The target was a histidine phosphatase family protein from a Saprospiraceae bacterium, possibly one domain of it, with the sequence: MVQQKEIFFIRHAKSDWSEPGMRDFERPLNGRGNKDASSIGEFLKSKIKVPYYIYCSSSQRTRETCQHFVKIWNTDSDAINFEDSLYHGSLADFKSSIRSTNDEFHHIVLIAHNPTMDELVRMLTKYAIYDMPTCGVIQTTYRLNSWRDFDFQYLNFVDRYVPKEI

The starting design was a minibinder of 89 residues: GREEMRRSQKALIENFFREHPEFREESGLSADEILDYRYDEAGMTEDDEDAVGYFDHHLERGTLRADSFFVRRYMPPAMQEAFRQLFAQ

Modelled complex:
């Protein structure tokens, strides 16, 4: 049985706004964010299959979200790439990361930010879903055989998962 | 940093308004009001915590695009039109 290629797009969990003047890049998760990241990580554990690869924005809040997943899934450090281009990156930046993935990896996890996640879910669902809350997940399947040919038109929307609904 | 990026973007907006006064008159917005929008109009810090960082990041780099999803998602129509005219190069 040939395993279907899948991509899980994940918006970082809720961040901490309690310190005035903090640089955005350095903003960490808050208490709710840590709880939600752990809950989403446990929920996704049975859905994400080895071998998988993780792309994560280099900001603090995306790294901390990723660290919850890595701990729960017991991810090999060689399967993670922290990328500056995903920090407030565009759909073109997402495409660049995805296209670079070795085809041995059938599952990709991409952890990044709004508004790009909102844009993506609207495009994939033809506006049936408008918004991605923090720690929201878009599960998709990819119709082609190689990541190097990736484009968003070849994705099929499977479902959206959000912390308060799991 | 942010102060110098803001000064540069303000100069760009003001120069565009000098060359195209009809857009300033039609929008009713000053360069400062366009640049201050990131906090006051959308509730960006309360309702979508990424919006402020996105705006600041791309303004500082000169990569904020008028036709971007960000502008369409977070700005009122009058502001969208002003940004479209200013950054559609």
């Amino acid at each position: 049985m040939v395993q279907q290629k899948e991509i899980f797009f994940i918006r970082h969990a809720k961040s901490d706004w309690s310190e005035p003047g903090m640089r955005d890049f350095e903003r960490p998760l808050n208490g709710r964010g840590n709880k939600d990241a752990s809950s989403i990580g446990e929920f996704l554990k049975s859905k994400i299959k080895v071998p998988y690869y993780i792309y994560c924005s280099s900001s603090q809040r995306t790294r901390e979200t990723c660290q919850h997943f890595v701990k729960i899934w017991n991810t090999d450090s060689d399967a993670i790439n922290f990328e500056d281009s995903l920090y407030h990156g565009s759909l073109a930046d997402f495409k660049s990361s995805i296209r670079s993935t070795n085809d041995e990896f059938h599952h990709i996890v991409l952890i990044a930010h709004n508004p790009t996640m909102d844009e993506l879910v609207r495009m994939l669902t033809k506006y049936a879903i408008y918004d991605m809350p923090t720690c929201g997940v878009i599960q998709t399947t990819y119709r082609l055989n190689s990541w190097r040919d990736f484009d968003f038109q070849y994705l099929n929307f499977v479902d959206r998962y959000v912390p308060k609904e799991i | 940093g942010r102060e110098e990026m803001r000064r540069s973007q303000k100069a760009l907006i003001e120069n565009f308004f000098r060359e195209h006064p009809e857009f300033r008159e039609e929008s009713g917005l000053s360069a400062d009001e366009i640049l201050d929008y990131r906090y006051d109009e959308a509730g960006m810090t309360e309702d979508d915590e990424d919006a402020v960082g996105y705006f600041d990041h791309h303004l500082e780099r000169g990569t904020l695009r008028a036709d971007s999803f960000f502008v369409r998602r977070y700005m009122p129509p009058a502001m969208q039109e002003a940004f479209r005219q200013l950054f559609a190069q």

The site lay mostly in the target's loops. It included a basic pocket formed by Arg11, His12, Arg61 and His113, a neighbouring stretch from Lys14 to Pro20, the rings of Tyr87 and His88, and a helical surface from Pro115 to Arg122. The starting binder placed Asp50 in the pocket, Glu49 beside it, helix 4 against the two rings and helix 5 over Pro115.

All structures and binding outcomes described here came from computation, and none from experiment. Each variant was compared with the baseline, the best design up to that point.

## Variant 1: Glu49 and Gly53

With Glu49 mutated to Asp and Gly53 to Ser, predicted affinity was far lower. Glu49, in a binder loop, had formed a salt bridge with the target's Lys14 and hydrogen bonds with its Ser15, while Gly53 in helix 4 had only grazed the target's Asp24 and His88. The variant could not be placed reliably, and the loss could not be assigned to either mutation alone.

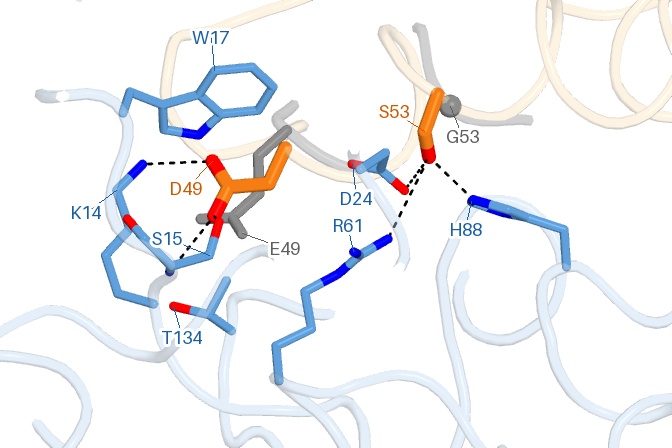
Glu49 to Asp and Gly53 to Ser near the target's Lys14, Ser15, Asp24 and His88, with old side chains gray, new ones orange and target residues blue. Throughout, dashed lines are the polar contacts of just the one model drawn; the text counts only contacts that most of the models share.

## Variant 2: His57

The model suggested that His57 to Phe greatly hindered recognition of the target. This helix 4 histidine had rested against the target's Tyr87 and His88. Phenylalanine kept a ring but lacked its polar nitrogens, which may have mattered, although the complex was too uncertain to show how.

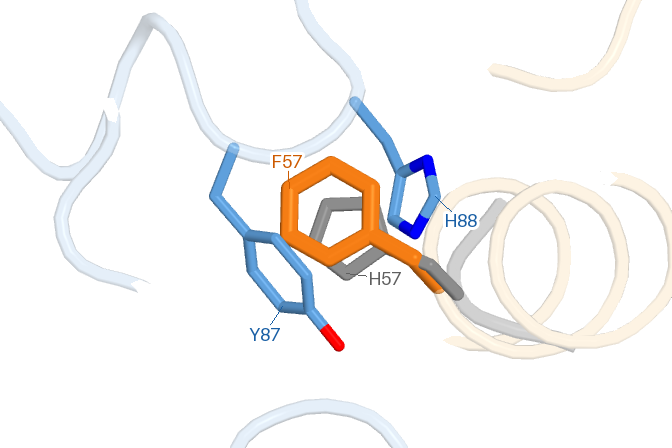
His57 to Phe beside the target's Tyr87 and His88.

## Variant 3: Asp48

Asp48 to Tyr was computed to destabilize binding. Neither residue made a lasting target contact from this loop position, and the binder's Glu46 even gained a salt bridge to the target's Arg32 and a hydrogen bond to its Thr134. The contacts therefore left the loss unexplained.

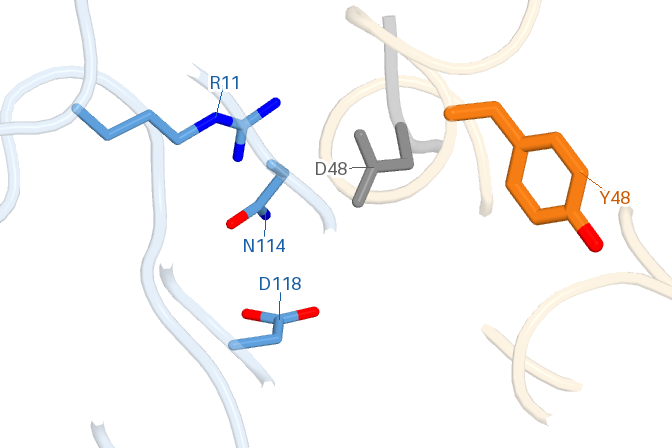
Asp48 to Tyr near the target's Arg11, Asn114 and Asp118.

## Variant 4: Tyr54

Tyr54 to Thr weakened predicted affinity. The tyrosine, in helix 4, had lain against the target's His88 and Pro115, with a backbone hydrogen bond to His88. Threonine still touched and hydrogen-bonded to His88 but no longer reached Pro115, suggesting that a large ring was needed to span both.

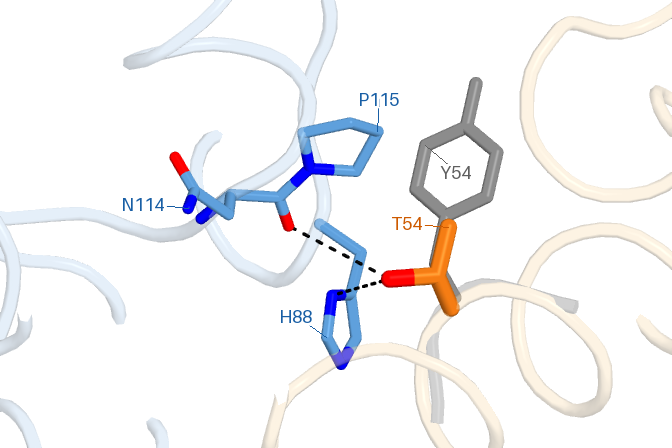
Tyr54 to Thr with the target's His88, Asn114 and Pro115.

## Variant 5: Tyr74

Against the baseline, the Tyr74 to Met variant lost on predicted affinity. Tyr74 in helix 5 had covered part of the target's Pro115. Aromatic faces stack well on proline, and a flexible methionine may have been a poor substitute, though its position could not be established.

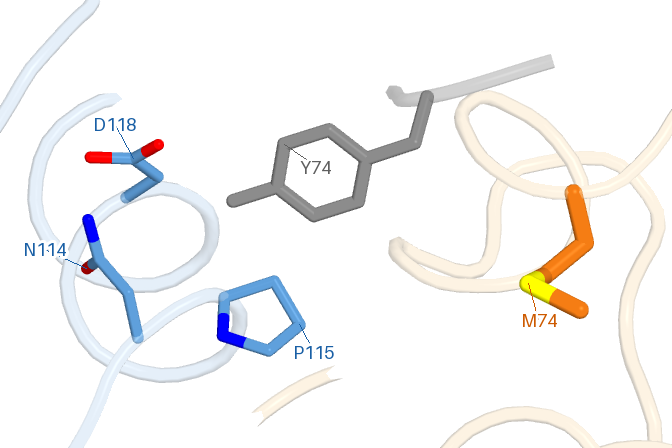
Tyr74 to Met, laid onto the earlier pose, near the target's Asn114, Pro115 and Asp118.

## Variant 6: Glu49

Glu49 to Gln gave what was expected to be a far worse binder. Glutamate had fitted among the target's His12, Lys14, Ser15, Trp17 and Thr134, and the variant had no dependable binding mode. Since glutamine has nearly the same shape without the charge, loss of the salt bridge to Lys14 was a likely cause.

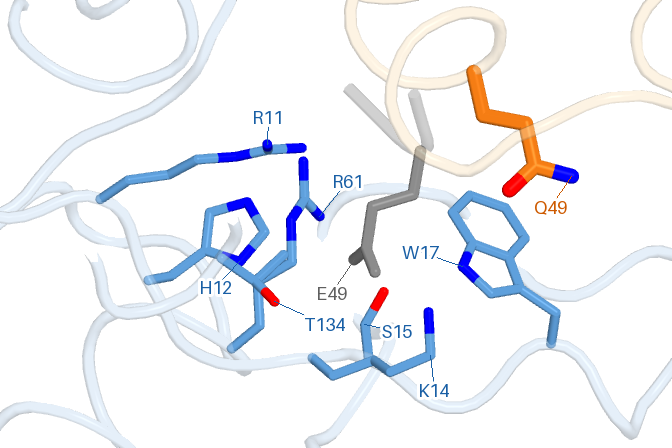
Glu49 to Gln among the target's His12, Lys14, Ser15, Trp17 and Thr134.

## Variant 7: Asp48

Once Asp48 was changed to Asn, predicted affinity stayed about the same. Where aspartate had made no regular contact, asparagine brushed the target's Arg11, Asn114 and Asp118, and the binder's helix 1 picked up contacts with the target's Trp17 and Pro20. The charge appeared dispensable, so the earlier tyrosine may have been too bulky. The baseline was retained.

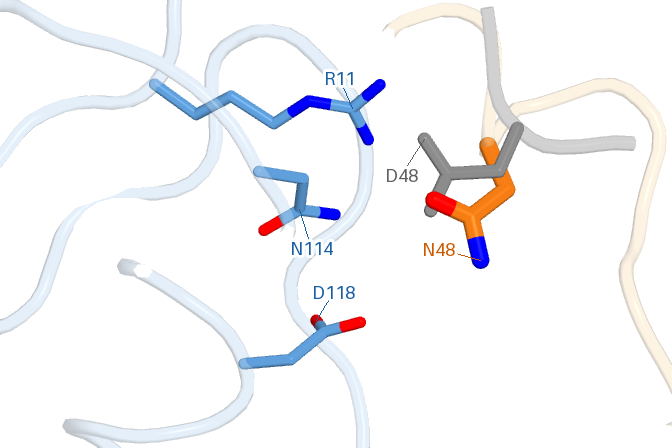
Asn in place of Asp48, near the target's Arg11, Asn114 and Asp118.

## Variant 8: Phe70

The model suggested that Phe70 to Leu hindered recognition. Like Tyr74, this helix 5 residue had leaned on the target's Pro115. No trustworthy arrangement emerged with leucine, but the result hinted that a flat ring offered the proline something hydrophobicity alone did not.

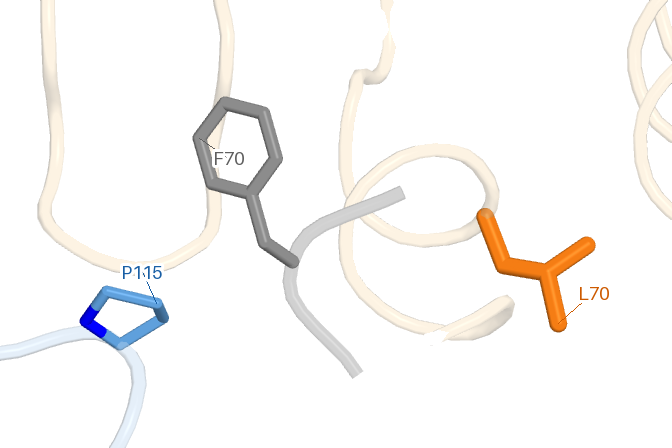
Phe70 to Leu, laid onto the earlier pose, beside the target's Pro115.

## Variant 9: Tyr54

Tyr54 to Gln was computed to be strongly destabilizing for binding, and the complex could not be modelled with confidence. Glutamine was longer than threonine, but it too lacked the broad face that had probably suited the surface between the target's His88 and Pro115.

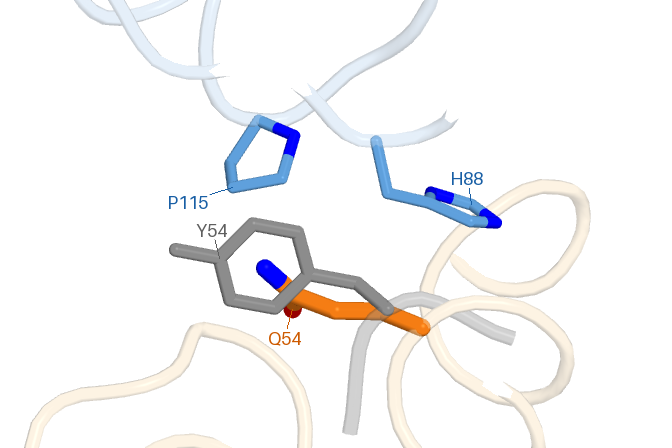
Tyr54 to Gln beside the target's His88 and Pro115.

## Variant 10: Arg38

Arg38 to Met greatly improved predicted affinity and became the new baseline. Neither side chain made steady contact with the target from this helix 3 position. The binder's Ser8 gained a hydrogen bond to the backbone of the target's Trp17, but that bond had also appeared in variant 7 without benefit. An indirect effect on the binder's own packing or charge was possible.

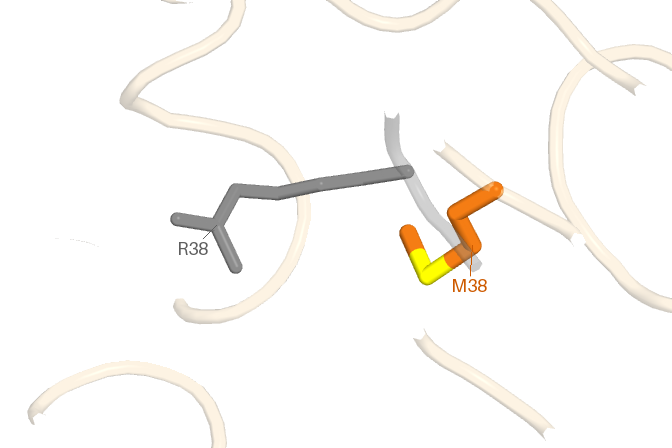
Arg38 to Met, with the old binder laid onto the new pose and no target residue close enough to draw.

## Variant 11: His57

Against the new baseline, His57 to Phe lost on predicted affinity. This time phenylalanine was seen to pack against the target's Tyr87 and His88, as histidine had. The binder's Ala11 gained contact with the target's Pro20, while Asp50 stopped packing on the target's His113. The larger ring may have slightly disturbed the seating of helix 4.

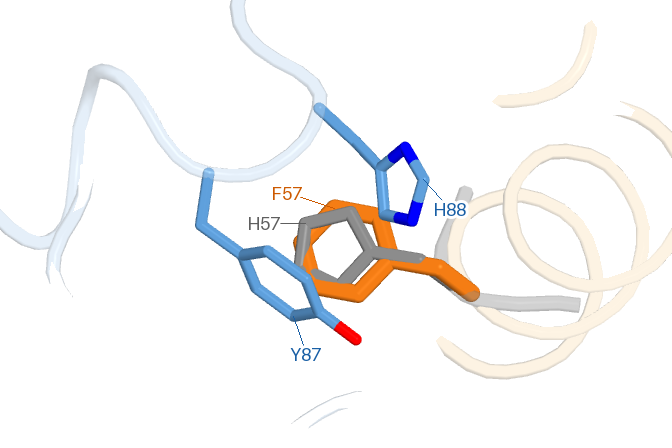
Phe in place of His57, with the target's Tyr87 and His88.

## Variant 12: Glu4

Glu4 to Lys was expected to make a far worse binder. Glu4 in helix 1 had lain against the target's Trp17 and Ser18, whereas lysine held no contact. The binder's Ser8 also lost its hold on Trp17, and Glu46 its backbone hydrogen bond to the target's Lys14. The charge reversal seemed to loosen this edge of the interface, despite a new salt bridge from Asp48 to the target's Arg11.

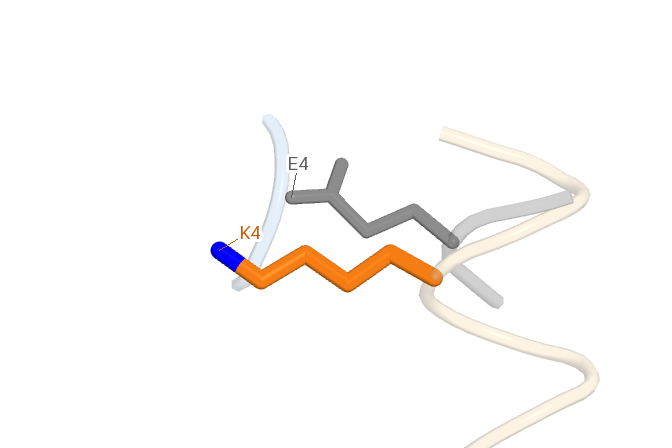
Glu4 to Lys, with the old binder laid onto the new pose and no target residue near enough to show.

## Variant 13: His57

With His57 mutated to Tyr, predicted affinity was far lower. Tyrosine still met the target's Tyr87 and His88, so the contacts did not account for the drop. Together with the phenylalanine variants, it suggested a preference for histidine's smaller, nitrogen-containing ring.

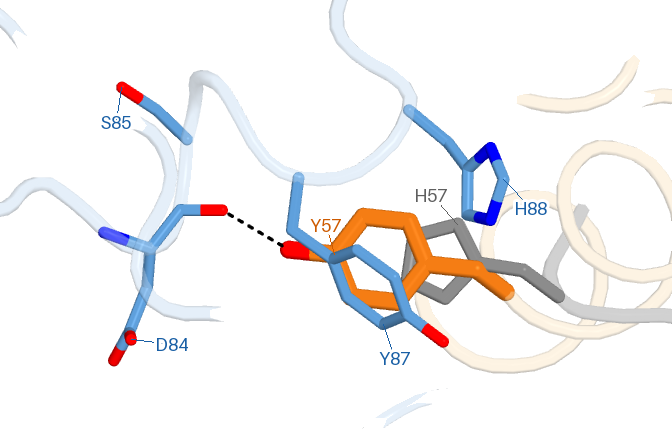
His57 to Tyr near the target's Asp84, Ser85, Tyr87 and His88.

## Variant 14: Gln9

The model suggested that Gln9 to Met enhanced recognition, and the mutation was carried forward. Glutamine in helix 1 had only skimmed the target's Trp17, and methionine made no consistent contact here. Elsewhere, the binder's Glu4, Val52 and Phe69 gained packing on the target's Pro20, Trp17 and Asp118, respectively, while its Ser8 lost Trp17 and its Glu49 lost His12. A nonpolar residue may have suited the neighbourhood of the tryptophan, but these shifts gave no clear explanation.

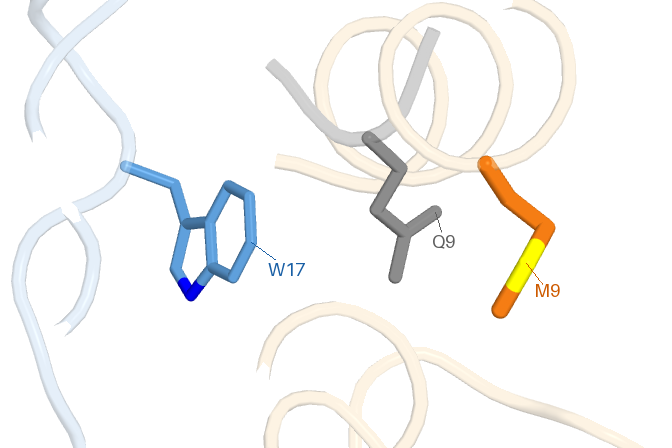
Gln9 to Met beside the target's Trp17.

## Variant 15: Asp56 and Leu86

Asp56 to Leu and Leu86 to Phe were together computed to be strongly stabilizing for binding, and both entered the baseline. Neither position, in helices 4 and 6 respectively, engaged the target before or after. The binder's Glu4 traded the target's Pro20 for packing and a hydrogen bond at Ser18, among other small shifts. Better internal packing was a plausible cause, but the two mutations were never separated.

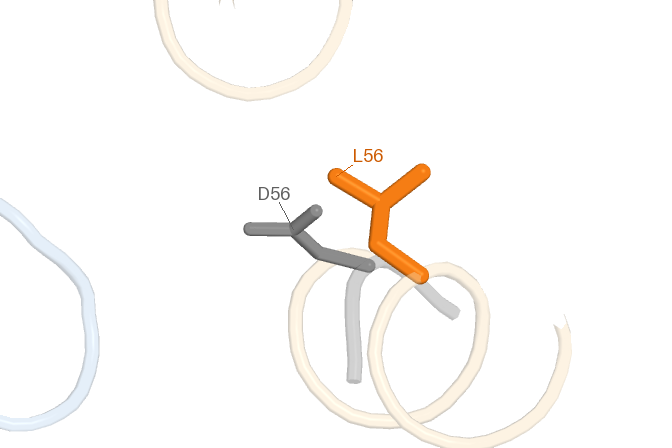
Asp56 to Leu, with no target residue close enough to draw.

## Variant 16: Glu49

Glu49 to Asp left predicted affinity about as it was, and the baseline stood. Aspartate kept the salt bridge to the target's Lys14 and the hydrogen bonds to Ser15, adding one to Trp17 while giving up His12 and Thr134. Charge thus appeared to matter more than length. This cast suspicion on Gly53 to Ser in variant 1, although the baseline had since changed.

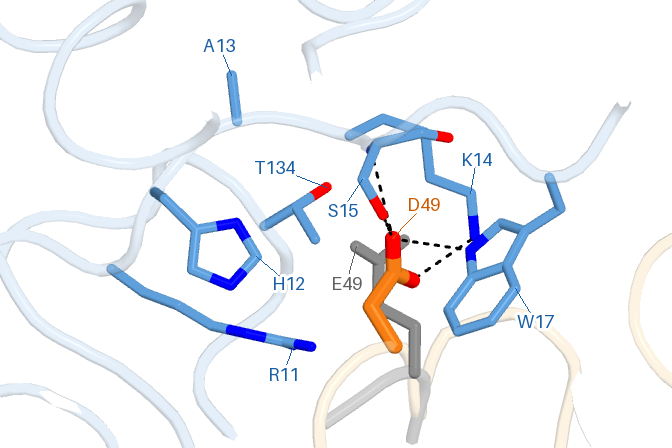
Glu49 to Asp among the target's His12, Lys14, Ser15, Trp17 and Thr134.

## The final design

The best design was variant 15, which carried Gln9 to Met, Arg38 to Met, Asp56 to Leu and Leu86 to Phe. Its interface was modelled with confidence, and it was predicted to bind far better than the start. Its sequence was: GREEMRRSMKALIENFFREHPEFREESGLSADEILDYMYDEAGMTEDDEDAVGYFLHHLERGTLRADSFFVRRYMPPAMQEAFRQFFAQ

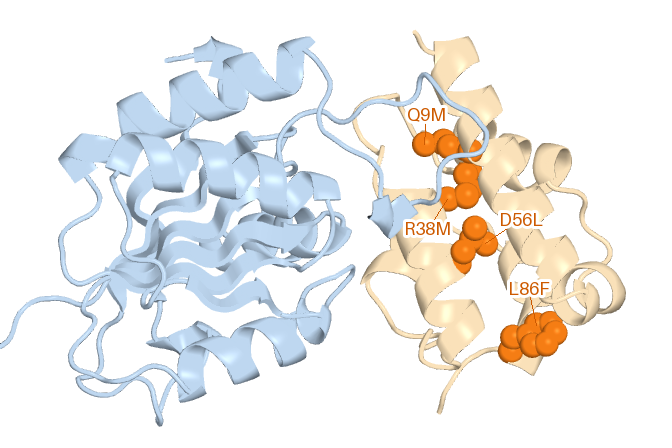
The final complex, with the target pale blue, the binder pale orange and side chains that differ from the start as orange spheres.

The predictions favored two acidic binder residues at the centre of the site. Asp50, never itself mutated, formed salt bridges with the target's Arg11 and Arg61 and hydrogen bonds with its His12 and His113. Position 49 needed a carboxylate for the target's Lys14 and Ser15, with Asp serving as well as Glu in the final design.

Around these, the predictions favored rings: histidine at 57 against the target's Tyr87 and His88, and aromatics at 54, 70 and 74 around its Pro115, which Phe69 also touched. Helix 1 covered the target's Trp17 with Glu4, Met5, Ser8, Leu12 and, in the final model, Met9. Away from the target, more hydrophobic residues were favored at 38 and, as a pair, at 56 and 86. The changes to avoid were a neutral amide at 49, lysine at 4, tyrosine at 48, a larger ring at 57, and the loss of any of the three tested aromatics around the target's Pro115.